The target was the DUF3168 domain-containing protein from Mycolicibacterium.

Target sequence: MTVVAPDVEELAKGCTADALAGQGLSWPVKDRTPDPRPARFVKLIVTGGRKGNLRIAQYLVTARVHTPLGEAAECGRVAREIAGALEWASETDSPVARTNVESCARLDDPDLKETAVYQVVVSWLIAIPV

Starting antibody Fv, each chain numbered sequentially: VH: QVQLVQSGAEVKKPGSSVKVSCKASGYTFTGYNLHWVRQAPGQGLEWMGWINPYEGETQYNEKFKGRVTITADKSTSTAYMELSSLRSEDTAVYYCARADGGLKYWGQGTTVTVSS VL: DIQMTQSPSSLSASVGDRVTITCKASQNINYYLAWYQQKPGKAPKSLISSRNTLHSGVPSRFSGSGSGTDFTLTISSLQPEDFATYFCQQYINRRWTFGQGTKVEIK

In silico complex, binder last:
């Protein structure tokens, strides 16, 4: 019987959106830059899916938090909340078995001179039902 | 400074609807979720739901799902809460609130009285 | 939904007393807990977020502690203006819930 893997991208978007809602923020969480581009948003990308065995797979969740340049302190604070929420996913009733925050740091983007960007990278170990 | 100004008191008959407004100022309206909380006389606080005014997404307390509708008008920076099929137990003060790590900014409250 | 249970539902205390109010979550909410103070006829006032972060203007006699499922609000030396009802509230997910409240009264 073929078992369909969880939609890890949707799970990561949900975790990130919950962190923003917990801060009272209405910032969109998207897998590509929205058009028109909002001043404040999170670009979220999930990579990996390499299986360690039939029951586990490893993913890398990358969130890039964007704000106006003058709000860099808030950008960093929100990035740290997102990192914490993605890390917390292993403590919830979810297929996320283990988490590790790999980085949470300012990311200069030479194409976005008026924008502060922080990048969060969290590894997720996903339990796949068999 | 952040301000939330609500519409005035309402007296309604059972079975009717009420729509309470909340005018926001002093911040970027579409950047923050706006919540509705009610308090019946002598009772505690009851979370009703929130709206994300950027995309229009809502979340509702299951108790009110089907009777409550939360909306937002970006052009006037105003949120609305409409409660239908009113009952006497819906008599309460209704608050709008904006989060900042919890519900930091509160409207003055709108008293809704449901009586025959 | 996550249920929040406060204890006690009411208490009587004197000025200068140390007051402790507890809040228990039905599941682990990490540190995503807020405390509110409400006086009769007024909107609630936010005191604490993230279990232990005081909001600006809140006196230092207020403190919060705990994690996971068990949380505490402490008033180290109760003042006349502290007689009010106190609520806890969780915000770990999109569906927020309040405790039932604890009324602090003059003895």
């Amino acid at each position: 019987m073929t078992v369909v893997a969880p939609d890890v991208e949707e799970l990561a978007k949900g975790c990130t959106a919950d962190a923003l809602a917990g801060q009272g923020l209405s910032w969109p969480v998207k897998d590509r830059t929205p058009d028109p581009r909002p001043a404040r948003f999170v670009k979220l990308i999930v990579t990996g899916g390499r299986k360690g065995n039939l029951r586990i797979a490893q993913y890398l969740v990358t969130a890039r938090v964007h704000t106006p340049l003058g709000e860099a302190a808030e950008c960093g604070r929100v990035a740290r909340e997102i990192a914490g929420a993605l890390e917390w996913a292993s403590e919830t009733d979810s297929p996320v078995a283990r988490t590790n925050v790999e980085s949470c740091a300012r990311l200069d983007d030479p194409d976005l001179k008026e924008t502060a960007v922080y990048q969060v990278v969290v590894s997720w170990l996903i339990a796949i039902p068999v | 400074q952040v301000q939330l100004v609500q519409s005035g008191a309402e007296v309604k008959k059972p079975g009717s609807s009420v729509k309470v407004s909340c005018k926001a100022s002093g911040y970027t309206f579409t950047g923050y979720n706006l919540h509705w909380v009610r308090q019946a006389p002598g009772q505690g606080l009851e979370w009703m739901g929130w709206i994300n005014p950027y995309e229009g997404e809502t979340q509702y307390n299951e108790k009110f799902k089907g009777r409550v509708t939360i909306t937002a008008d970006k052009s006037t920076s105003t949120a609305y809460m409409e409660l239908s099929s009113l009952r006497s137990e819906d008599t309460a003060v209704y608050y709008c609130a904006r989060a900042d790590g919890g519900l930091k900014y509160w409207g003055q409250g709108t008293t809704v009285t449901v009586s025959s | 939904d996550i249920q929040m249970t406060q204890s006690p539902s009411s208490l009587s205390a004197s000025v200068g007393d140390r007051v402790t109010i507890t809040c228990k979550a039905s599941q682990n909410i990490n540190y995503y807990l807020a405390w509110y103070q409400q006086k009769p006829g007024k909107a609630p006032k936010s005191l604490i977020s993230s279990r232990n972060t005081l909001h600006s203007g809140v006196p230092s006699r207020f403190s919060g502690s705990g994690s996971g499922t068990d949380f505490t609000l402490t008033i180290s030396s109760l003042q006349p203006e502290d007689f009010a009802t106190y609520f806890c509230q969780q915000y770990i997910n999109r569906r927020w819930t309040f405790g039932q409240g604890t009324k602090v009264e003059i003895k």

All structures and effects described here came from computation, and none from experiment.

The first candidate, heavy N52F+Y54W, basically pushed predicted binding far downward. In CDR-H2, Asn52 had rested against the target's Ser26, and Tyr54 against its Pro28 and Pro38. The larger rings may have crowded this site, but the complex could not be modelled reliably enough to tell.

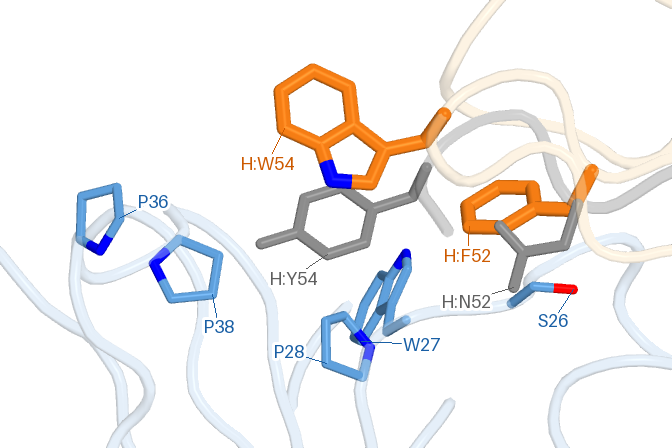
Heavy N52F+Y54W near target Ser26, Pro28 and Pro38, with old side chains gray, new ones orange and target residues blue. The close-ups each come from a single predicted structure, whose polar contacts are dashed; a bond that most other predictions lack is treated as absent in the text.

There was reason to expect that heavy E55M made binding weaker. Glu55 in CDR-H2 had formed a salt bridge with the target's Lys30. Uncharged methionine found no lasting contact, which suggested that the charge pair mattered.

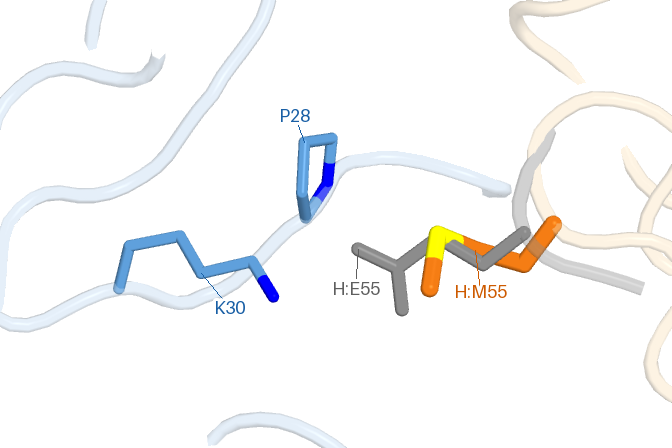
Heavy E55M with target Pro28 and Lys30.

The next change was light N30Q+Y32F, and the predicted hold on the target was looser. In CDR-L1, Gln30 lay against the target's Trp88 as asparagine had. Phe32 only grazed target Gln23 and Glu81, much as tyrosine had grazed Glu81. Losing a hydroxyl near an acid may have hurt, but the contacts gave no clear explanation.

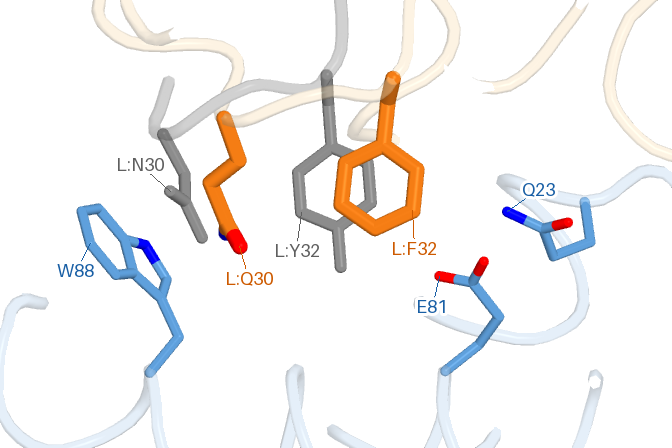
Light N30Q+Y32F with target Gln23, Glu81 and Trp88.

Basically, heavy G31A pushed predicted binding upward, and this candidate became the incumbent. The CDR-H1 residue kept its backbone-to-backbone hydrogen bond with the target's Ser26, and its backbone now also bonded to target Trp27. A methyl group cannot form such bonds, so alanine may instead have helped by restricting a flexible loop.

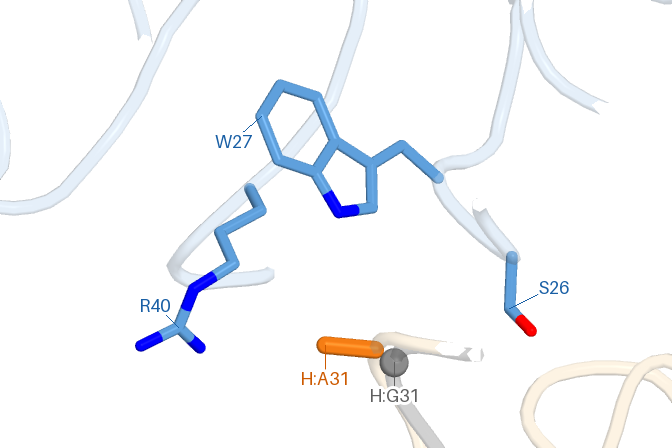
Heavy G31A with target Ser26, Trp27 and Arg40.

Light R94E was expected to make binding much weaker. Arg94 in CDR-L3 had lain against the target's Asp18 and formed a salt bridge with it. Glutamate put negative charges side by side, probably turning attraction into repulsion. Heavy Asn33 also lost its hydrogen bonding to target Ser26.

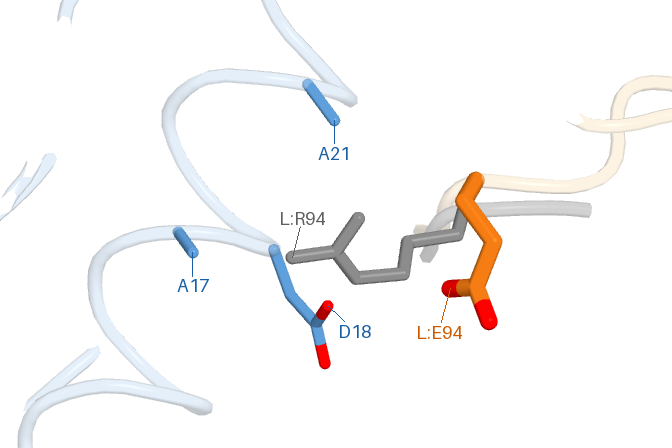
Light R94E with target Ala17, Asp18 and Ala21.

With heavy N33Y+N52Q, the modelled hold was looser. Asn33 in CDR-H1 had hydrogen-bonded to the target's Gly24 and Ser26. Tyrosine kept the backbone bond to Gly24 but traded the Ser26 bonds for nonpolar contact with target Ala21, Leu25 and Ser26. Gln52 gained a bond to the Ser26 backbone, while light Trp96 lost contact with target Gly22. The added bulk may have shifted the neighboring chain.

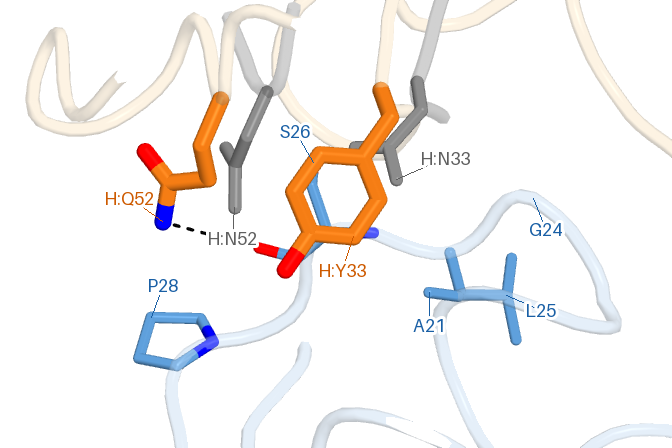
Heavy N33Y+N52Q with target Ala21, Gly24, Leu25 and Ser26.

Heavy A31G+N33H basically pushed predicted binding downward. Gly31 kept the backbone bonds to target Ser26 and Trp27, so these did not require alanine. His33 spread over target Ala21 and Gly24 to Ser26 and bonded to the Leu25 backbone, but lacked asparagine's side-chain bond to Ser26. Heavy Glu55 lost its salt bridge and light Trp96 again left target Gly22, possibly the price of fitting a ring at heavy 33.

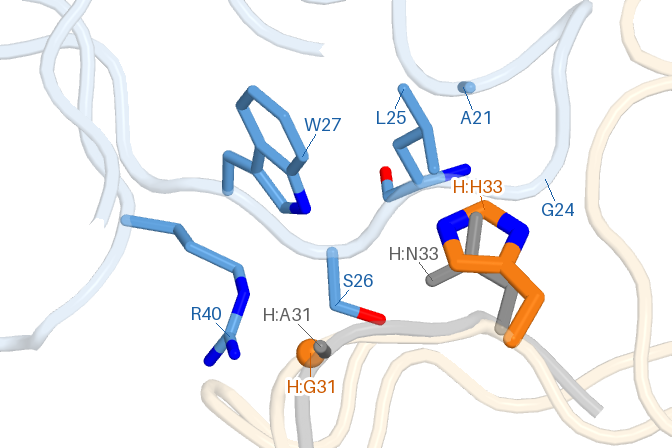
Heavy A31G+N33H with target Ala21 and Gly24 to Trp27.

There was reason to expect weaker binding from heavy P53F. Pro53 in CDR-H2 had only brushed the target's Ser26. Replacing it freed a backbone NH, and the backbone now bonded to that serine, but the phenyl ring found no partner. Despite some gains elsewhere, heavy Ala31 lost its bond to target Trp27 and light Trp96 its contact with Gly22, perhaps because the ring disturbed the fit.

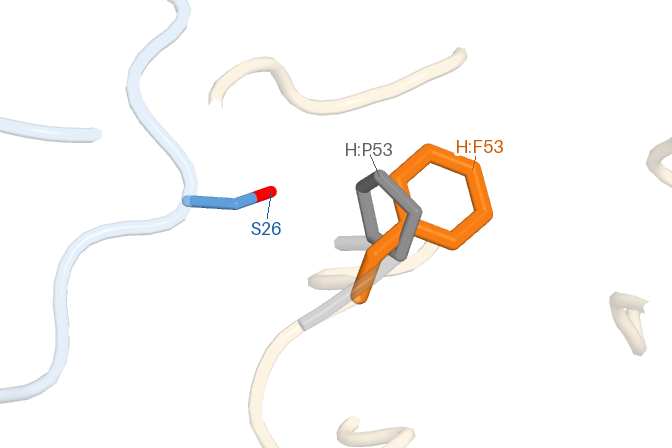
Heavy P53F with target Ser26.

The change to heavy A31T+E55R left the predicted hold far looser. Thr31 kept the backbone bond to target Ser26 and reached Arg40, but lost the bond to Trp27. Arg55 made no stable contact, plausibly because the target's Lys30 favored the opposite charge. Heavy Tyr54 also slipped off target Pro38, and light Tyr91 off Gly22.

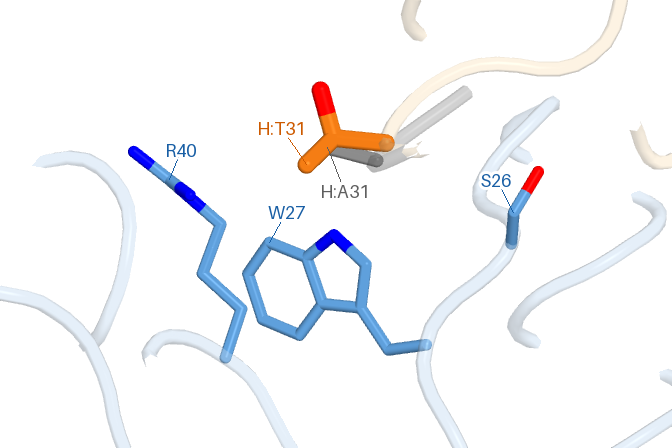
Heavy A31T with target Ser26, Trp27 and Arg40.

Basically, heavy N33E+Y54E pushed predicted binding sharply downward. Acids replaced the asparagine that bonded to the target's Gly24 and Ser26 and the ring that covered its Pro28 and Pro38. Burying charge against these neutral residues was probably costly, though no dependable model of the complex emerged to show it.

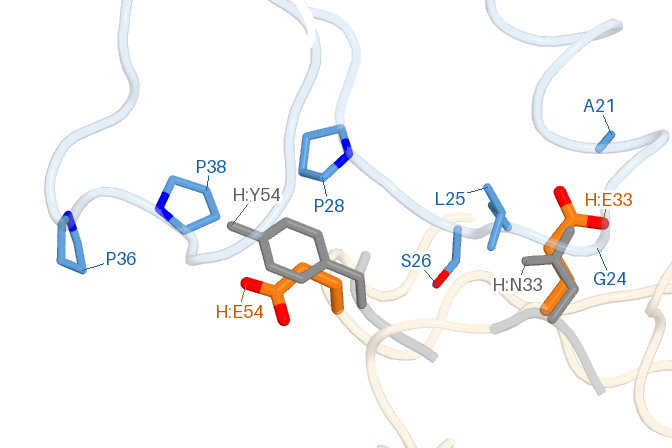
Heavy N33E+Y54E with target Gly24, Ser26, Pro28 and Pro38.

Heavy A99L + light Y91T was expected to weaken binding. In CDR-H3, leucine settled against the target's Gly24, which alanine had only skimmed. In CDR-L3, the shorter Thr91 gave up most of tyrosine's contact with target Gly22, and heavy Asn33 lost its backbone bond to target Ser26. The new packing apparently did not cover these losses.

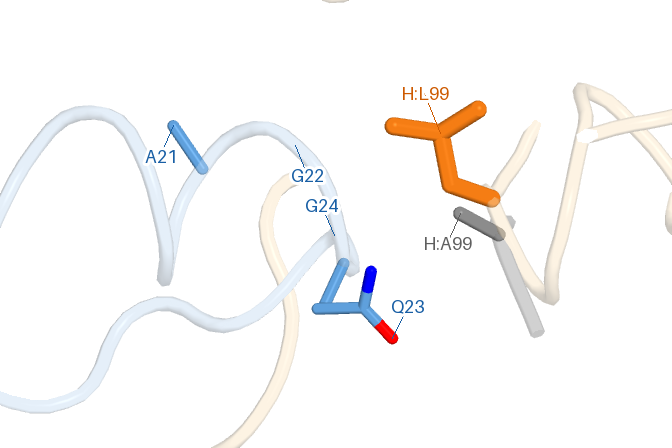
Heavy A99L with target Ala21 to Gly24.

Under heavy N33T + light N30M, the computed hold was much looser. Met30 leaned on the target's Trp88 just as asparagine had. Thr33 bonded to the backbone of target Gly24 but no longer to Ser26, perhaps being too short to reach. That was the most visible loss, although neither mutation was tested alone.

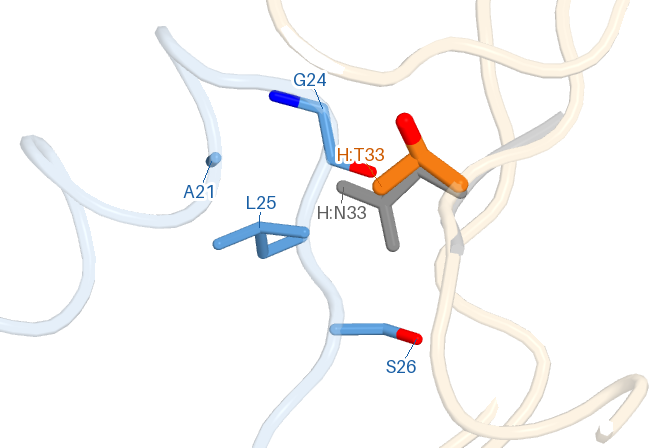
Heavy N33T with target Ala21, Gly24, Leu25 and Ser26.

Heavy N33L + light W96F basically moved predicted binding downward. Leu33 kept the backbone bond to target Gly24 and touched Ala21, Gly24 and Ser26, but it had no amide to offer the serine. In CDR-L3, the smaller Phe96 lost tryptophan's contact with target Gly22 and scarcely reached Ala21. Either loss could have contributed.

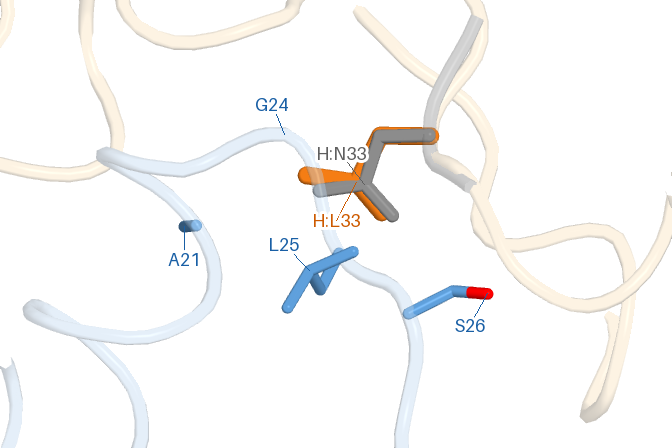
Heavy N33L with target Ala21, Gly24, Leu25 and Ser26.

There was reason to expect that heavy P53T + light N93G made binding stronger, and the pair joined the incumbent. Unlike phenylalanine, the small, polar Thr53 bonded to the target's Ser26 through its hydroxyl as well as its backbone, and heavy Tyr54 now also rested on that serine. In CDR-L3, Asn93 had held no stable contact, while glycine came just within reach of target Ala21 and Gly22. Threonine offered the clearer explanation, but its share was not isolated.

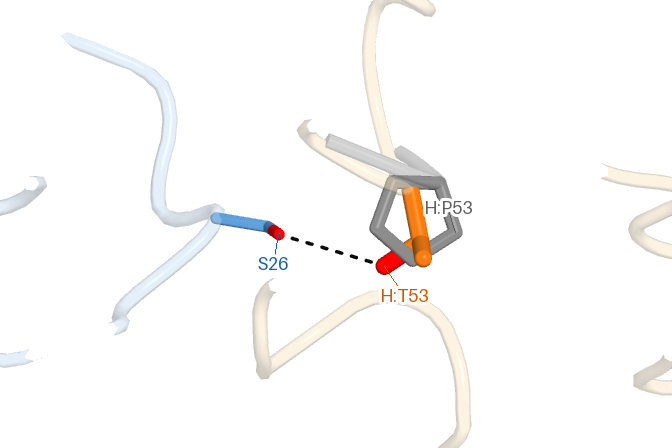
Heavy P53T with target Ser26.

The next change, light Y32K+Y91N, gave a tighter predicted hold and was carried forward. Tyr32 had been hydrogen-bonding to the target's Glu81 in the incumbent, and lysine turned this into a salt bridge. Tyr91 had by then only grazed target Gly22 and Gln23, whereas asparagine bonded to the Gly22 backbone. Light Ile92 also came to rest on target Trp88. Both mutations appeared to match their partners better, so neither could take sole credit.

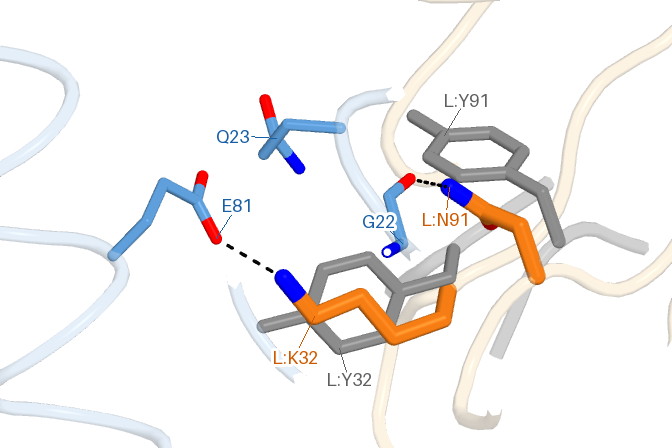
Light Y32K+Y91N with target Gly22, Gln23 and Glu81.

Basically, heavy A31G + light N91Y pushed predicted binding far downward. Gly31 kept its backbone bonds to target Ser26 and Trp27, while Tyr91 lost the bond to target Gly22 and made only glancing contact. The result suggested that light Lys32 needed the support of light Asn91, the stiffer heavy Ala31, or both.

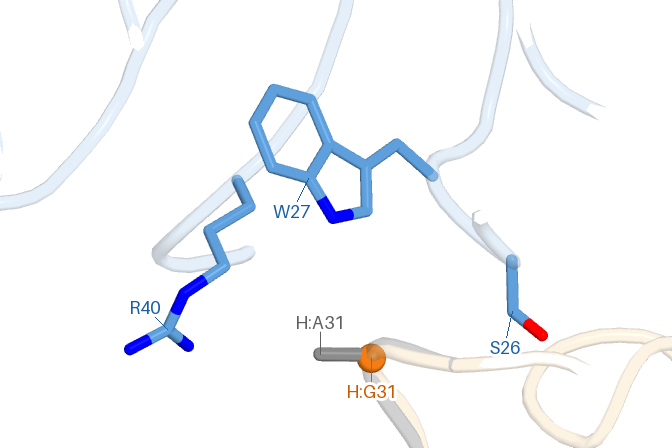
Heavy A31G with target Ser26, Trp27 and Arg40.

The best design overall carried heavy G31A+P53T and light Y32K+Y91N+N93G. It was predicted to bind far better than the start, with a confidently modelled interface.

Final sequence: VH: QVQLVQSGAEVKKPGSSVKVSCKASGYTFTAYNLHWVRQAPGQGLEWMGWINTYEGETQYNEKFKGRVTITADKSTSTAYMELSSLRSEDTAVYYCARADGGLKYWGQGTTVTVSS VL: DIQMTQSPSSLSASVGDRVTITCKASQNINYKLAWYQQKPGKAPKSLISSRNTLHSGVPSRFSGSGSGTDFTLTISSLQPEDFATYFCQQNIGRRWTFGQGTKVEIK

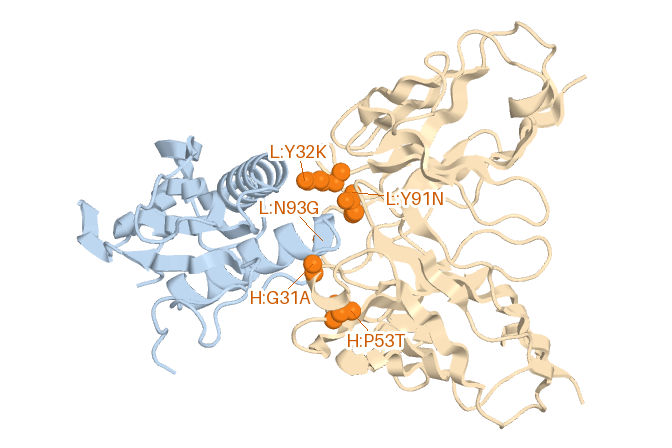
The whole final complex, with the target pale blue, the binder pale orange and side chains that differ from the start as orange spheres.

The predictions favored small, mostly polar residues along the target's Gly22 to Trp27: alanine at heavy 31, asparagine at heavy 33 and light 91, and threonine at heavy 53, with heavy Asn52 retained and glycine at light 93. Target Ser26 was the hub of the hydrogen bonding. Opposite charges were favored around it, pairing heavy Glu55 with target Lys30, light Arg94 with target Asp18, and light Lys32 with target Glu81.

Aromatic side chains stayed where they had a surface to cover: heavy Tyr32 on target Leu25, heavy Trp50 on Ala21, heavy Tyr54 on Pro28 and Pro38, and light Trp96 on Gly22. Light Asn28, Asn30 and Ile92 met the target's Trp88.

The predictions argued against removing the charge at heavy 55, reversing it there or at light 94, and putting large rings at heavy 52 or 53. Every candidate that replaced heavy Asn33 also fared worse, although each carried a second mutation.